Designing a minibinder against YlxR

The target was the RNA-binding protein YlxR (DUF448 family) from Paenibacillus, possibly a single domain of it.

Target sequence: MNYKCFIIVILILSFTTTGCGKNERAVMTGLIVKLGENSVLVVEQKENKPRAIYVSITNAKIIDEKKNFLNKDQLKLGMNVEVWVTDEIAESYPEQAMGTKLVIKTLENKSGSSISQEVAIGKALGYSKDEINNPYIRKAEFHVAIKQWHVEIGNFLDEAKIIVKKINSDTGEVIAR

Starting binder: NDDDDNYIEVFGNRVRRRGGKFSYEYLLKMFREIFKDFADDDDKLSDEEFERRFRREFEEALRQ

The two are predicted to dock like this:
Amino acid sequence: MNYKCFIIVILILSFTTTGCGKNERAVMTGLIVKLGENSVLVVEQKENKPRAIYVSITNAKIIDEKKNFLNKDQLKLGMNVEVWVTDEIAESYPEQAMGTKLVIKTLENKSGSSISQEVAIGKALGYSKDEINNPYIRKAEFHVAIKQWHVEIGNFLDEAKIIVKKINSDTGEVIAR
Amino acid sequence: NDDDDNYIEVFGNRVRRRGGKFSYEYLLKMFREIFKDFADDDDKLSDEEFERRFRREFEEALRQ
């Protein structure tokens, strides 16, 4: 039952010392890739070596960029969030922390798609859950001519595992090719 | 730079805190919630068993 991380993240916490108070700070922005009852997994969107953090959210305020409050039942896979945490961080990979605030950072929508980028990513994550246990979004591209979102999903613990989910931009259904 | 940083090891994880003392209640709550949400079913523990193991780990870490 041990949360063991065999990857030593040598470094990085030194870069987050700006705003290093004794109470709370922003540590990263990333996509919600797993939802639990009282916690989430947030992983940076990038093509390799993403930062990843499990965040306990029972003590977190959840707000959008207009400062409207949300409750935890409104969190969805694929949402882009800025994560704020207490001063105590477990330096495993993923990291583990107590969240104080999640700020929804709405991703850009694309003209010609009936679904948002966040919905396309969330669908892709849902369709991939049995294929990739430690998912991260490498990129999400809207192809207007064929009305598809192409969502490239990697495994942050297995650099060789990369898949692409093609999502119908009108219905949100996965396209088998 | 870890001038004000304190470290303990809990459940095989290095935990960092900038200044001050580690909060037993905060760390217990954090680890238990994440464990309950994301640990495999085969690895699940009751709240009492989890806290008993966490207390042992935390007390041992403070002796270091």

Every structure and every effect on binding described here was predicted by computation, not measured.

With isoleucine in place of the binder's Phe22, predicted affinity fell. The phenylalanine, in a loop, had rested against the target's Glu88, whereas isoleucine found no lasting contact. The backbone hydrogen bond from neighbouring Ser23 to Glu88 also disappeared, suggesting that the ring helped seat this loop.

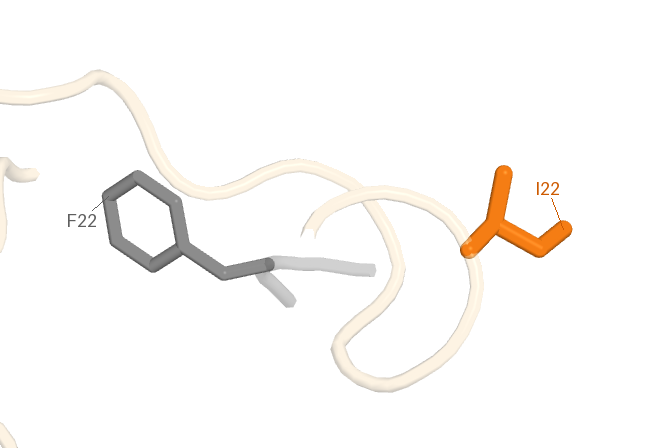
Isoleucine in place of Phe22, with the old side chain gray and the new one orange; target residues, blue in the close-ups, are too distant to appear here. The close-ups each come from a single predicted structure, whose polar contacts are dashed; the text counts only contacts that most of the models share.

Glutamate in place of Asp43 left predicted affinity essentially unchanged. This loop residue had only grazed the target's Met1, and the longer acid made no consistent contact. The binder shifted, but the starting design remained the baseline.

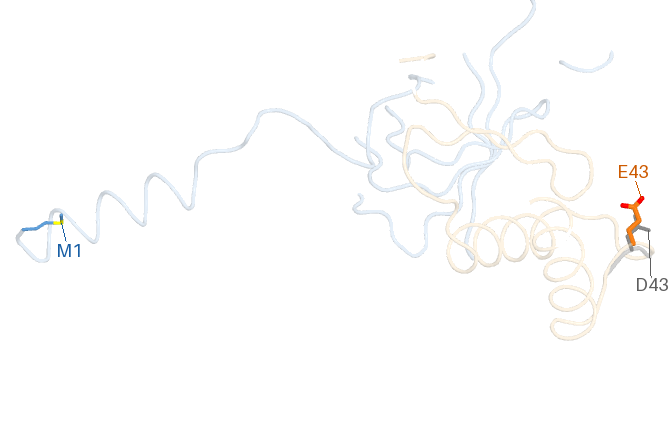
Glutamate in place of Asp43, with target Met1.

Glycine in place of Arg14 made a far poorer predicted binder. From the binder's second strand, arginine had held target Glu91 through both a backbone hydrogen bond and a salt bridge. Both vanished, as did contacts made by binder residues 13, 15 and 16, and the pose moved. Glycine's flexibility may have loosened the strand's pairing with the target.

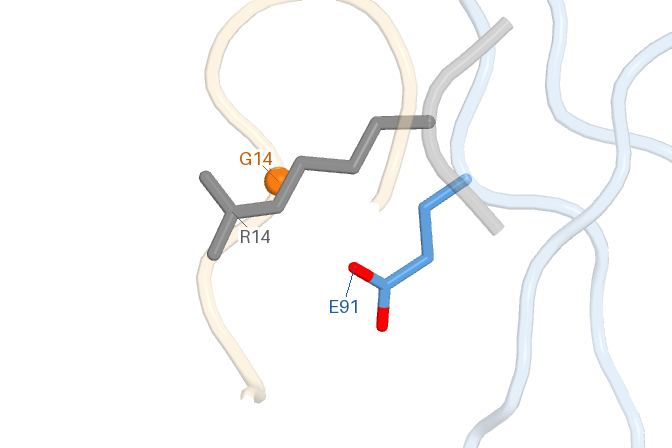
Glycine in place of Arg14, with target Glu91.

Predicted affinity also dropped sharply with tyrosine in place of Arg14. This mutant could not be placed reliably on the target, so it had no contacts to interpret. The bulky ring may have been hard to accommodate near target Glu91.

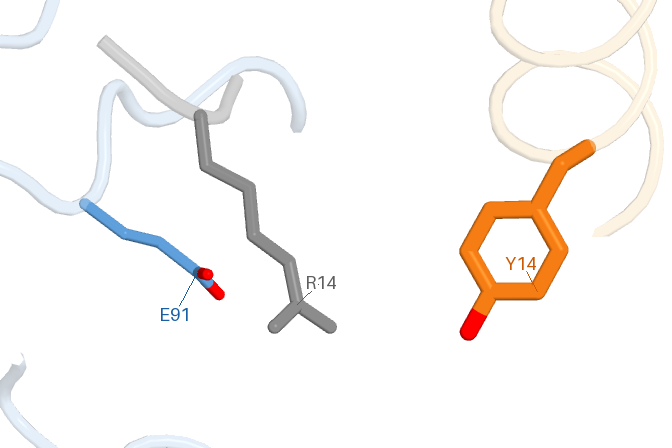
Tyrosine in place of Arg14, laid onto the earlier pose, with target Glu91.

Lysine in place of Tyr7, on the first strand, made little difference to predicted affinity. Tyrosine had only brushed target Glu91, and lysine formed no lasting salt bridge despite its charge. The baseline stood.

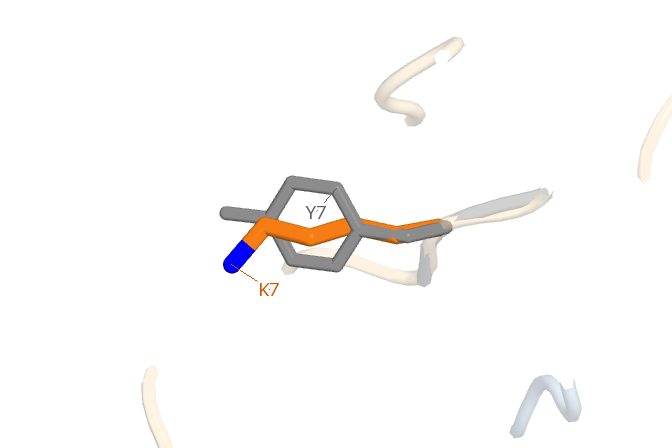
Lysine in place of Tyr7, with no target residue near enough to draw.

A mutant with leucine in place of Asn13, threonine in place of Arg17, arginine in place of Phe22 and glutamate in place of Asp43 was a poorer predicted binder. Leu13 traded a hydrogen bond to target Ser92 for packing against that residue and Phe6, and Glu43 met target Asn2. However, positions 17 and 22 largely let go of target Glu88, and the binder's Arg16 lost its bonds to Ile89 and Glu91. These losses probably outweighed the gains, though no one swap could be blamed.

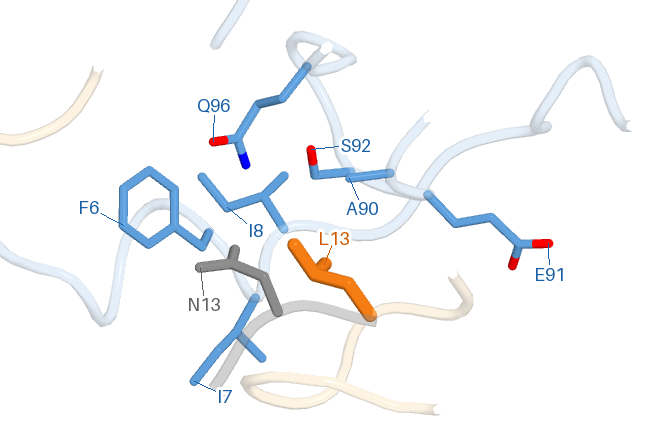
Leucine in place of Asn13, with target residues including Phe6, Ala90 and Ser92.

With tryptophan in place of Tyr26, leucine in place of Met30, threonine in place of Phe31 and histidine in place of Leu45, predicted affinity decreased. On the first helix, Trp26 reached beyond target Met98 to Glu88, Ile89 and Ala90, and Leu30 kept methionine's partners. Small, polar Thr31 gave up most of the ring's packing against target Ala90 and Gln96, while His45 left Met1. Target Glu91 switched partners from the binder's Arg14 to Arg16 and Arg18, suggesting that the strand had slipped.

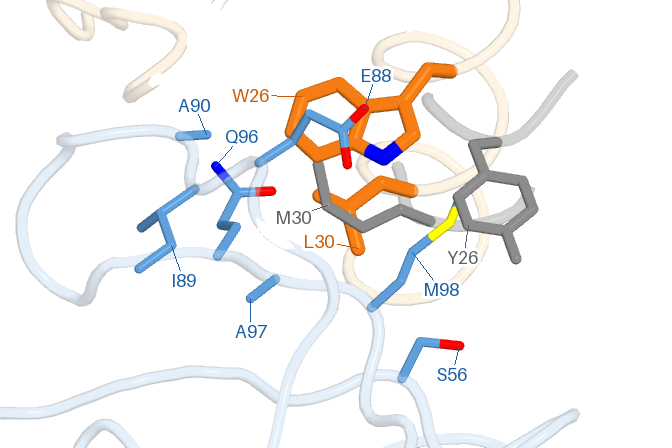
Leucine in place of Met30 and tryptophan in place of Tyr26, with target Glu88 to Ala90 and Gln96 to Met98.

Tyrosine in place of Arg16 lowered predicted affinity. It kept the backbone hydrogen bond to target Ile89 and removed a positive charge from beside target Arg25. But the salt bridges from both binder positions 14 and 16 to Glu91 were lost, which probably cost more than the relief from repulsion was worth.

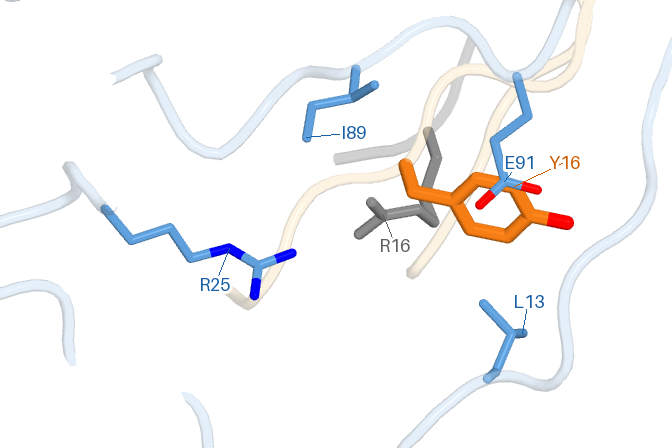
Tyrosine in place of Arg16, with target residues including Arg25, Ile89 and Glu91.

Predicted affinity fell steeply with tyrosine in place of Asp37, and no trustworthy pose emerged. This aspartate on the first helix had hydrogen-bonded to the backbone of target Glu37, Asn38 and Ser39, and to the Ser39 side chain. A compact carboxylate suits such a turn, where a large ring plausibly had no room.

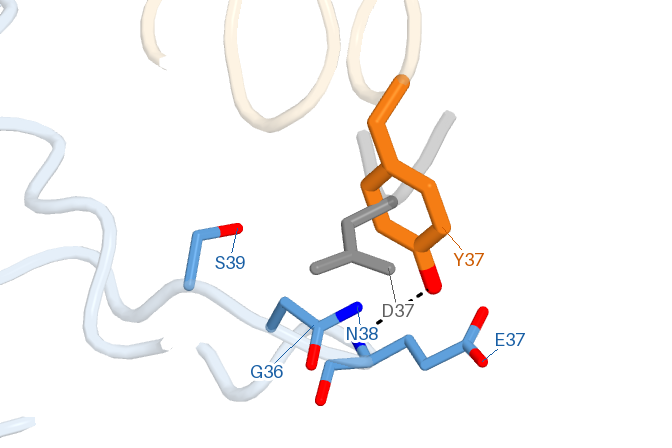
Tyrosine in place of Asp37, with target Gly36 to Ser39.

Glutamate in place of Arg18, leucine in place of Phe22, arginine in place of Lys29 and proline in place of Asp37 together left predicted affinity about level. The binder adopted a different pose, in which Leu22 lay against target Glu88 to Ala90, Glu18 and Arg29 had no stable partners, and Pro37 only skimmed Ser39. The result therefore said little about these swaps in the original pose, and none was kept.

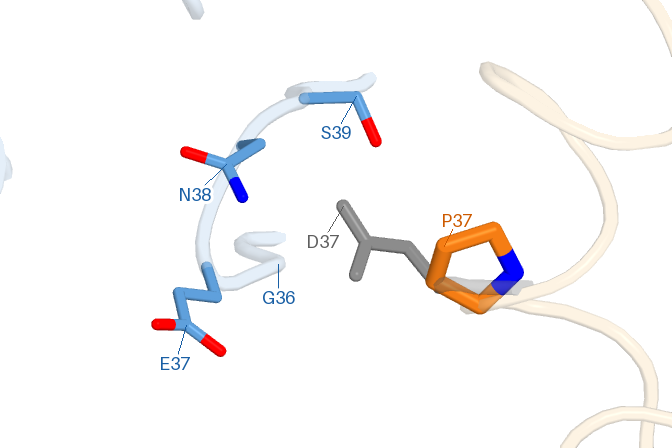
Proline in place of Asp37, with target Gly36 to Ser39.

Valine in place of Arg14 gave a comparable predicted binder and was not adopted. The salt bridge to target Glu91 went, but the backbone hydrogen bond survived. Alongside the glycine and tyrosine mutants, this suggested that strand pairing mattered more here than charge, and valine is well suited to strands.

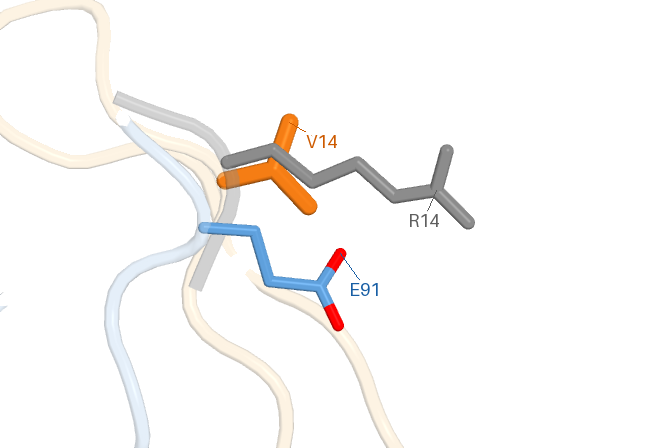
Valine in place of Arg14, with target Glu91.

With aspartate in place of Glu33, predicted affinity rose. The shorter acid, on the first helix, kept the hydrogen bonds to target Ser56 and Thr58 and added a backbone-mediated one with Ser39. It may have let the helix settle more snugly, although the binder's Lys29 lost its hydrogen bond to Thr58. This mutant became the baseline.

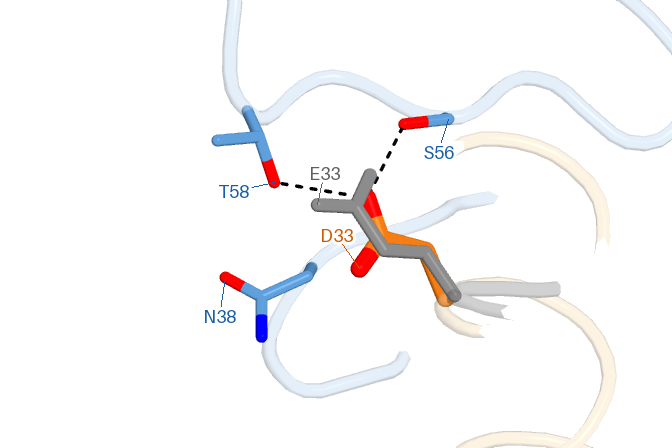
Aspartate in place of Glu33, with target Asn38, Ser56 and Thr58.

Isoleucine in place of Asn13 increased predicted affinity. Asparagine had been hydrogen-bonding to target Ser92 and Gln96, whereas isoleucine nestled against Ala90 and Ser92. A branched, nonpolar side chain apparently served this strand position better than the polar bonds had. The swap joined Asp33 in the baseline.

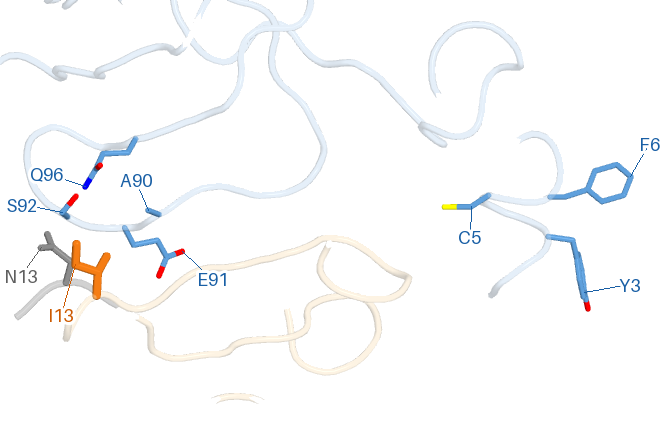
Isoleucine in place of Asn13, with target residues including Ala90, Ser92 and Gln96.

Combining histidine in place of Arg16, threonine in place of Arg18, tryptophan in place of Tyr26 and methionine in place of Leu27 gave a poorer predicted binder. Trp26 made fuller contact with target Asn59, Thr86 and Met98, and Met27 stayed against Glu88. Yet His16 lost the salt bridge to target Glu91, and Thr18 lost a backbone hydrogen bond to Asp87. The first loss echoed the Tyr16 mutant, though its share was not isolated.

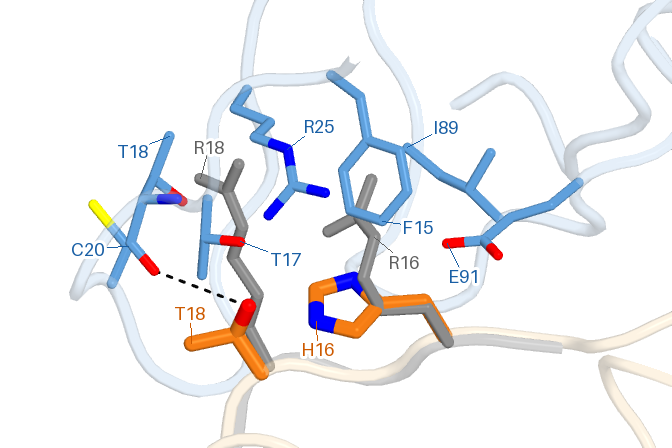
Histidine in place of Arg16 and threonine in place of Arg18, with target residues including Arg25, Ile89 and Glu91.

Predicted affinity rose with serine in place of Asp3, tyrosine in place of Asp5, serine in place of Tyr26 and isoleucine in place of Lys29. Ser3 stayed clear of the target, and Tyr5 and Ser26 touched it only lightly. Ile29 offered a nonpolar surface to target Thr58 and Met98, the same partners lysine had. The binder's Arg16 gained packing against Ile89 and Glu91, but the contacts did not clearly explain the improvement. All four swaps entered the baseline.

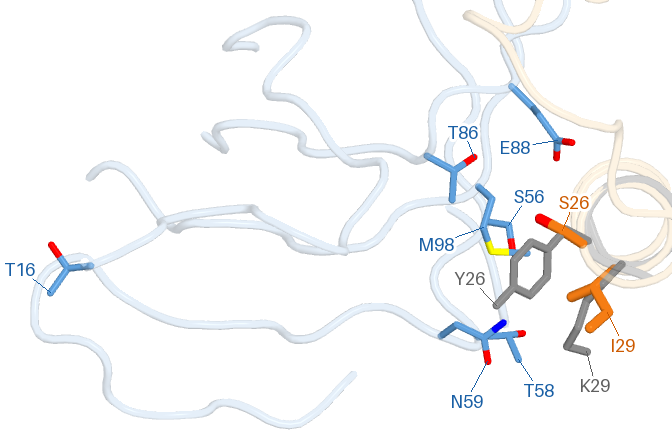
Isoleucine in place of Lys29 and serine in place of Tyr26, with target residues including Thr58, Thr86, Glu88 and Met98.

A mutant carrying phenylalanine in place of Ile13, aspartate in place of Phe22, isoleucine in place of Leu27 and glutamine in place of Met30 showed decreased predicted affinity. Phe13 no longer reached target Ala90, and Asp22 lost contact with the like-charged Glu88, which Ile27 still touched. Gln30 hydrogen-bonded to the Glu88 backbone but withdrew from target Ser56 and Gln96. The new polar bonds apparently did not make up for the lost packing.

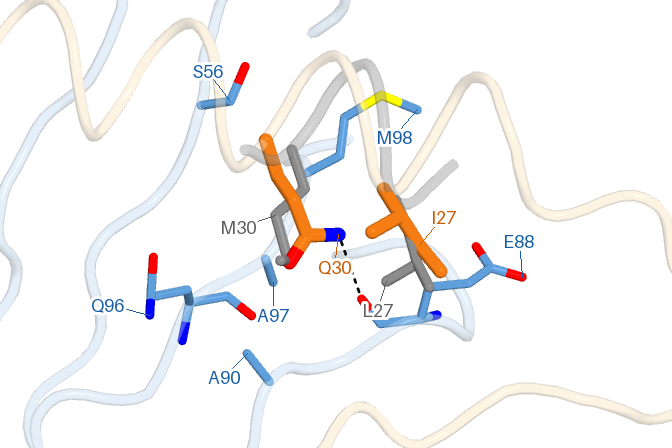
Glutamine in place of Met30 and isoleucine in place of Leu27, with target Ser56, Glu88, Ala90 and Gln96 to Met98.

Predicted affinity held steady with valine in place of Arg18. The swap removed a like charge near target Arg25 and left only a glancing contact with Asp87, so that repulsion seemed to cost little. The baseline kept its arginine.

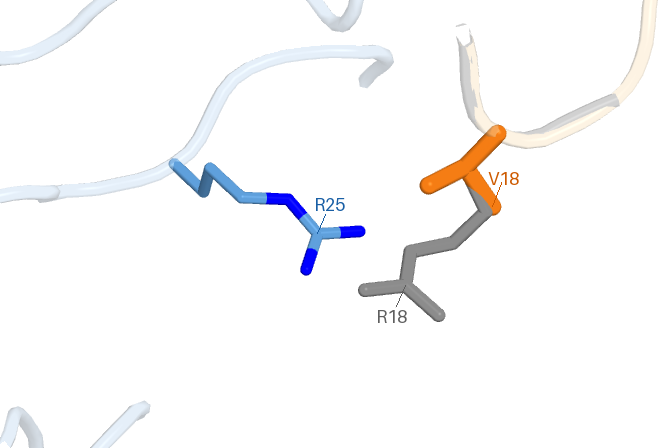
Valine in place of Arg18, with target Arg25.

Leucine in place of Phe22, this time alone, made a poorer predicted binder. It scarcely reached target Glu88, and the binder's Arg16 stopped packing against Ile89. As with isoleucine, a smaller aliphatic side chain seemed unable to stand in for the ring in this pose.

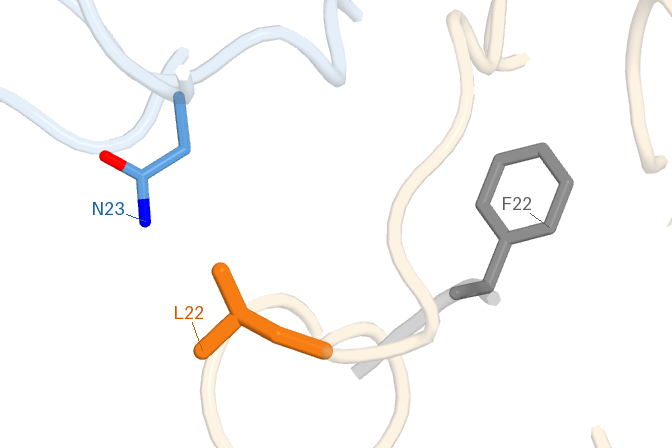
Leucine in place of Phe22, with target Asn23.

The best design was thus the baseline carrying Ser3, Tyr5, Ile13, Ser26, Ile29 and Asp33. It was a far better predicted binder than the start, with a confidently modelled interface.

Final binder: NDSDYNYIEVFGIRVRRRGGKFSYESLLIMFRDIFKDFADDDDKLSDEEFERRFRREFEEALRQ

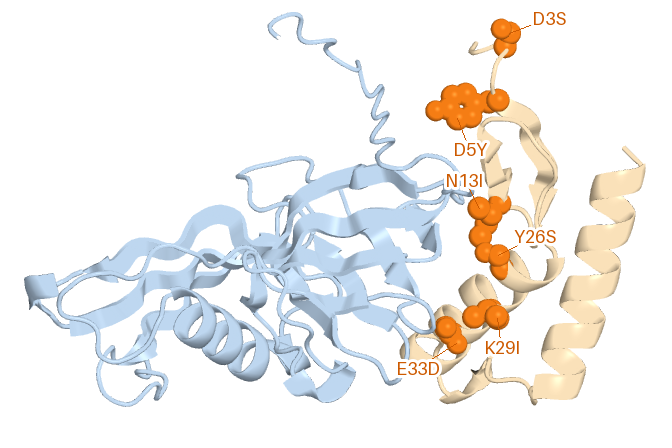
The final complex, with the target pale blue, the binder pale orange and side chains that differ from the start as orange spheres.

The predictions favored a binder strand paired with the target's Glu88 to Ser92 stretch, with isoleucine at 13, arginine or valine at 14, and arginine at 16 bridging to Glu91. The binder's Arg17, Phe22, Ser23 and Leu27 surrounded target Glu88, with the aromatic ring preferred at 22. Along the helix, the favored design used nonpolar Ile29, Met30, Phe31, Ile34 and Phe38 to cover the target around Val40, Tyr54 and Gln96 to Met98, though none was tested alone. Short acids at binder positions 33 and 37 supplied hydrogen bonds to target Ser56, Thr58 and the Glu37 to Ser39 turn. Positions 7, 18 and 43 tolerated the single swaps tried. The predictions argued against glycine or tyrosine at 14, giving up the salt bridge at 16, replacing the ring at 22 with leucine or isoleucine, and putting a bulky ring at 37.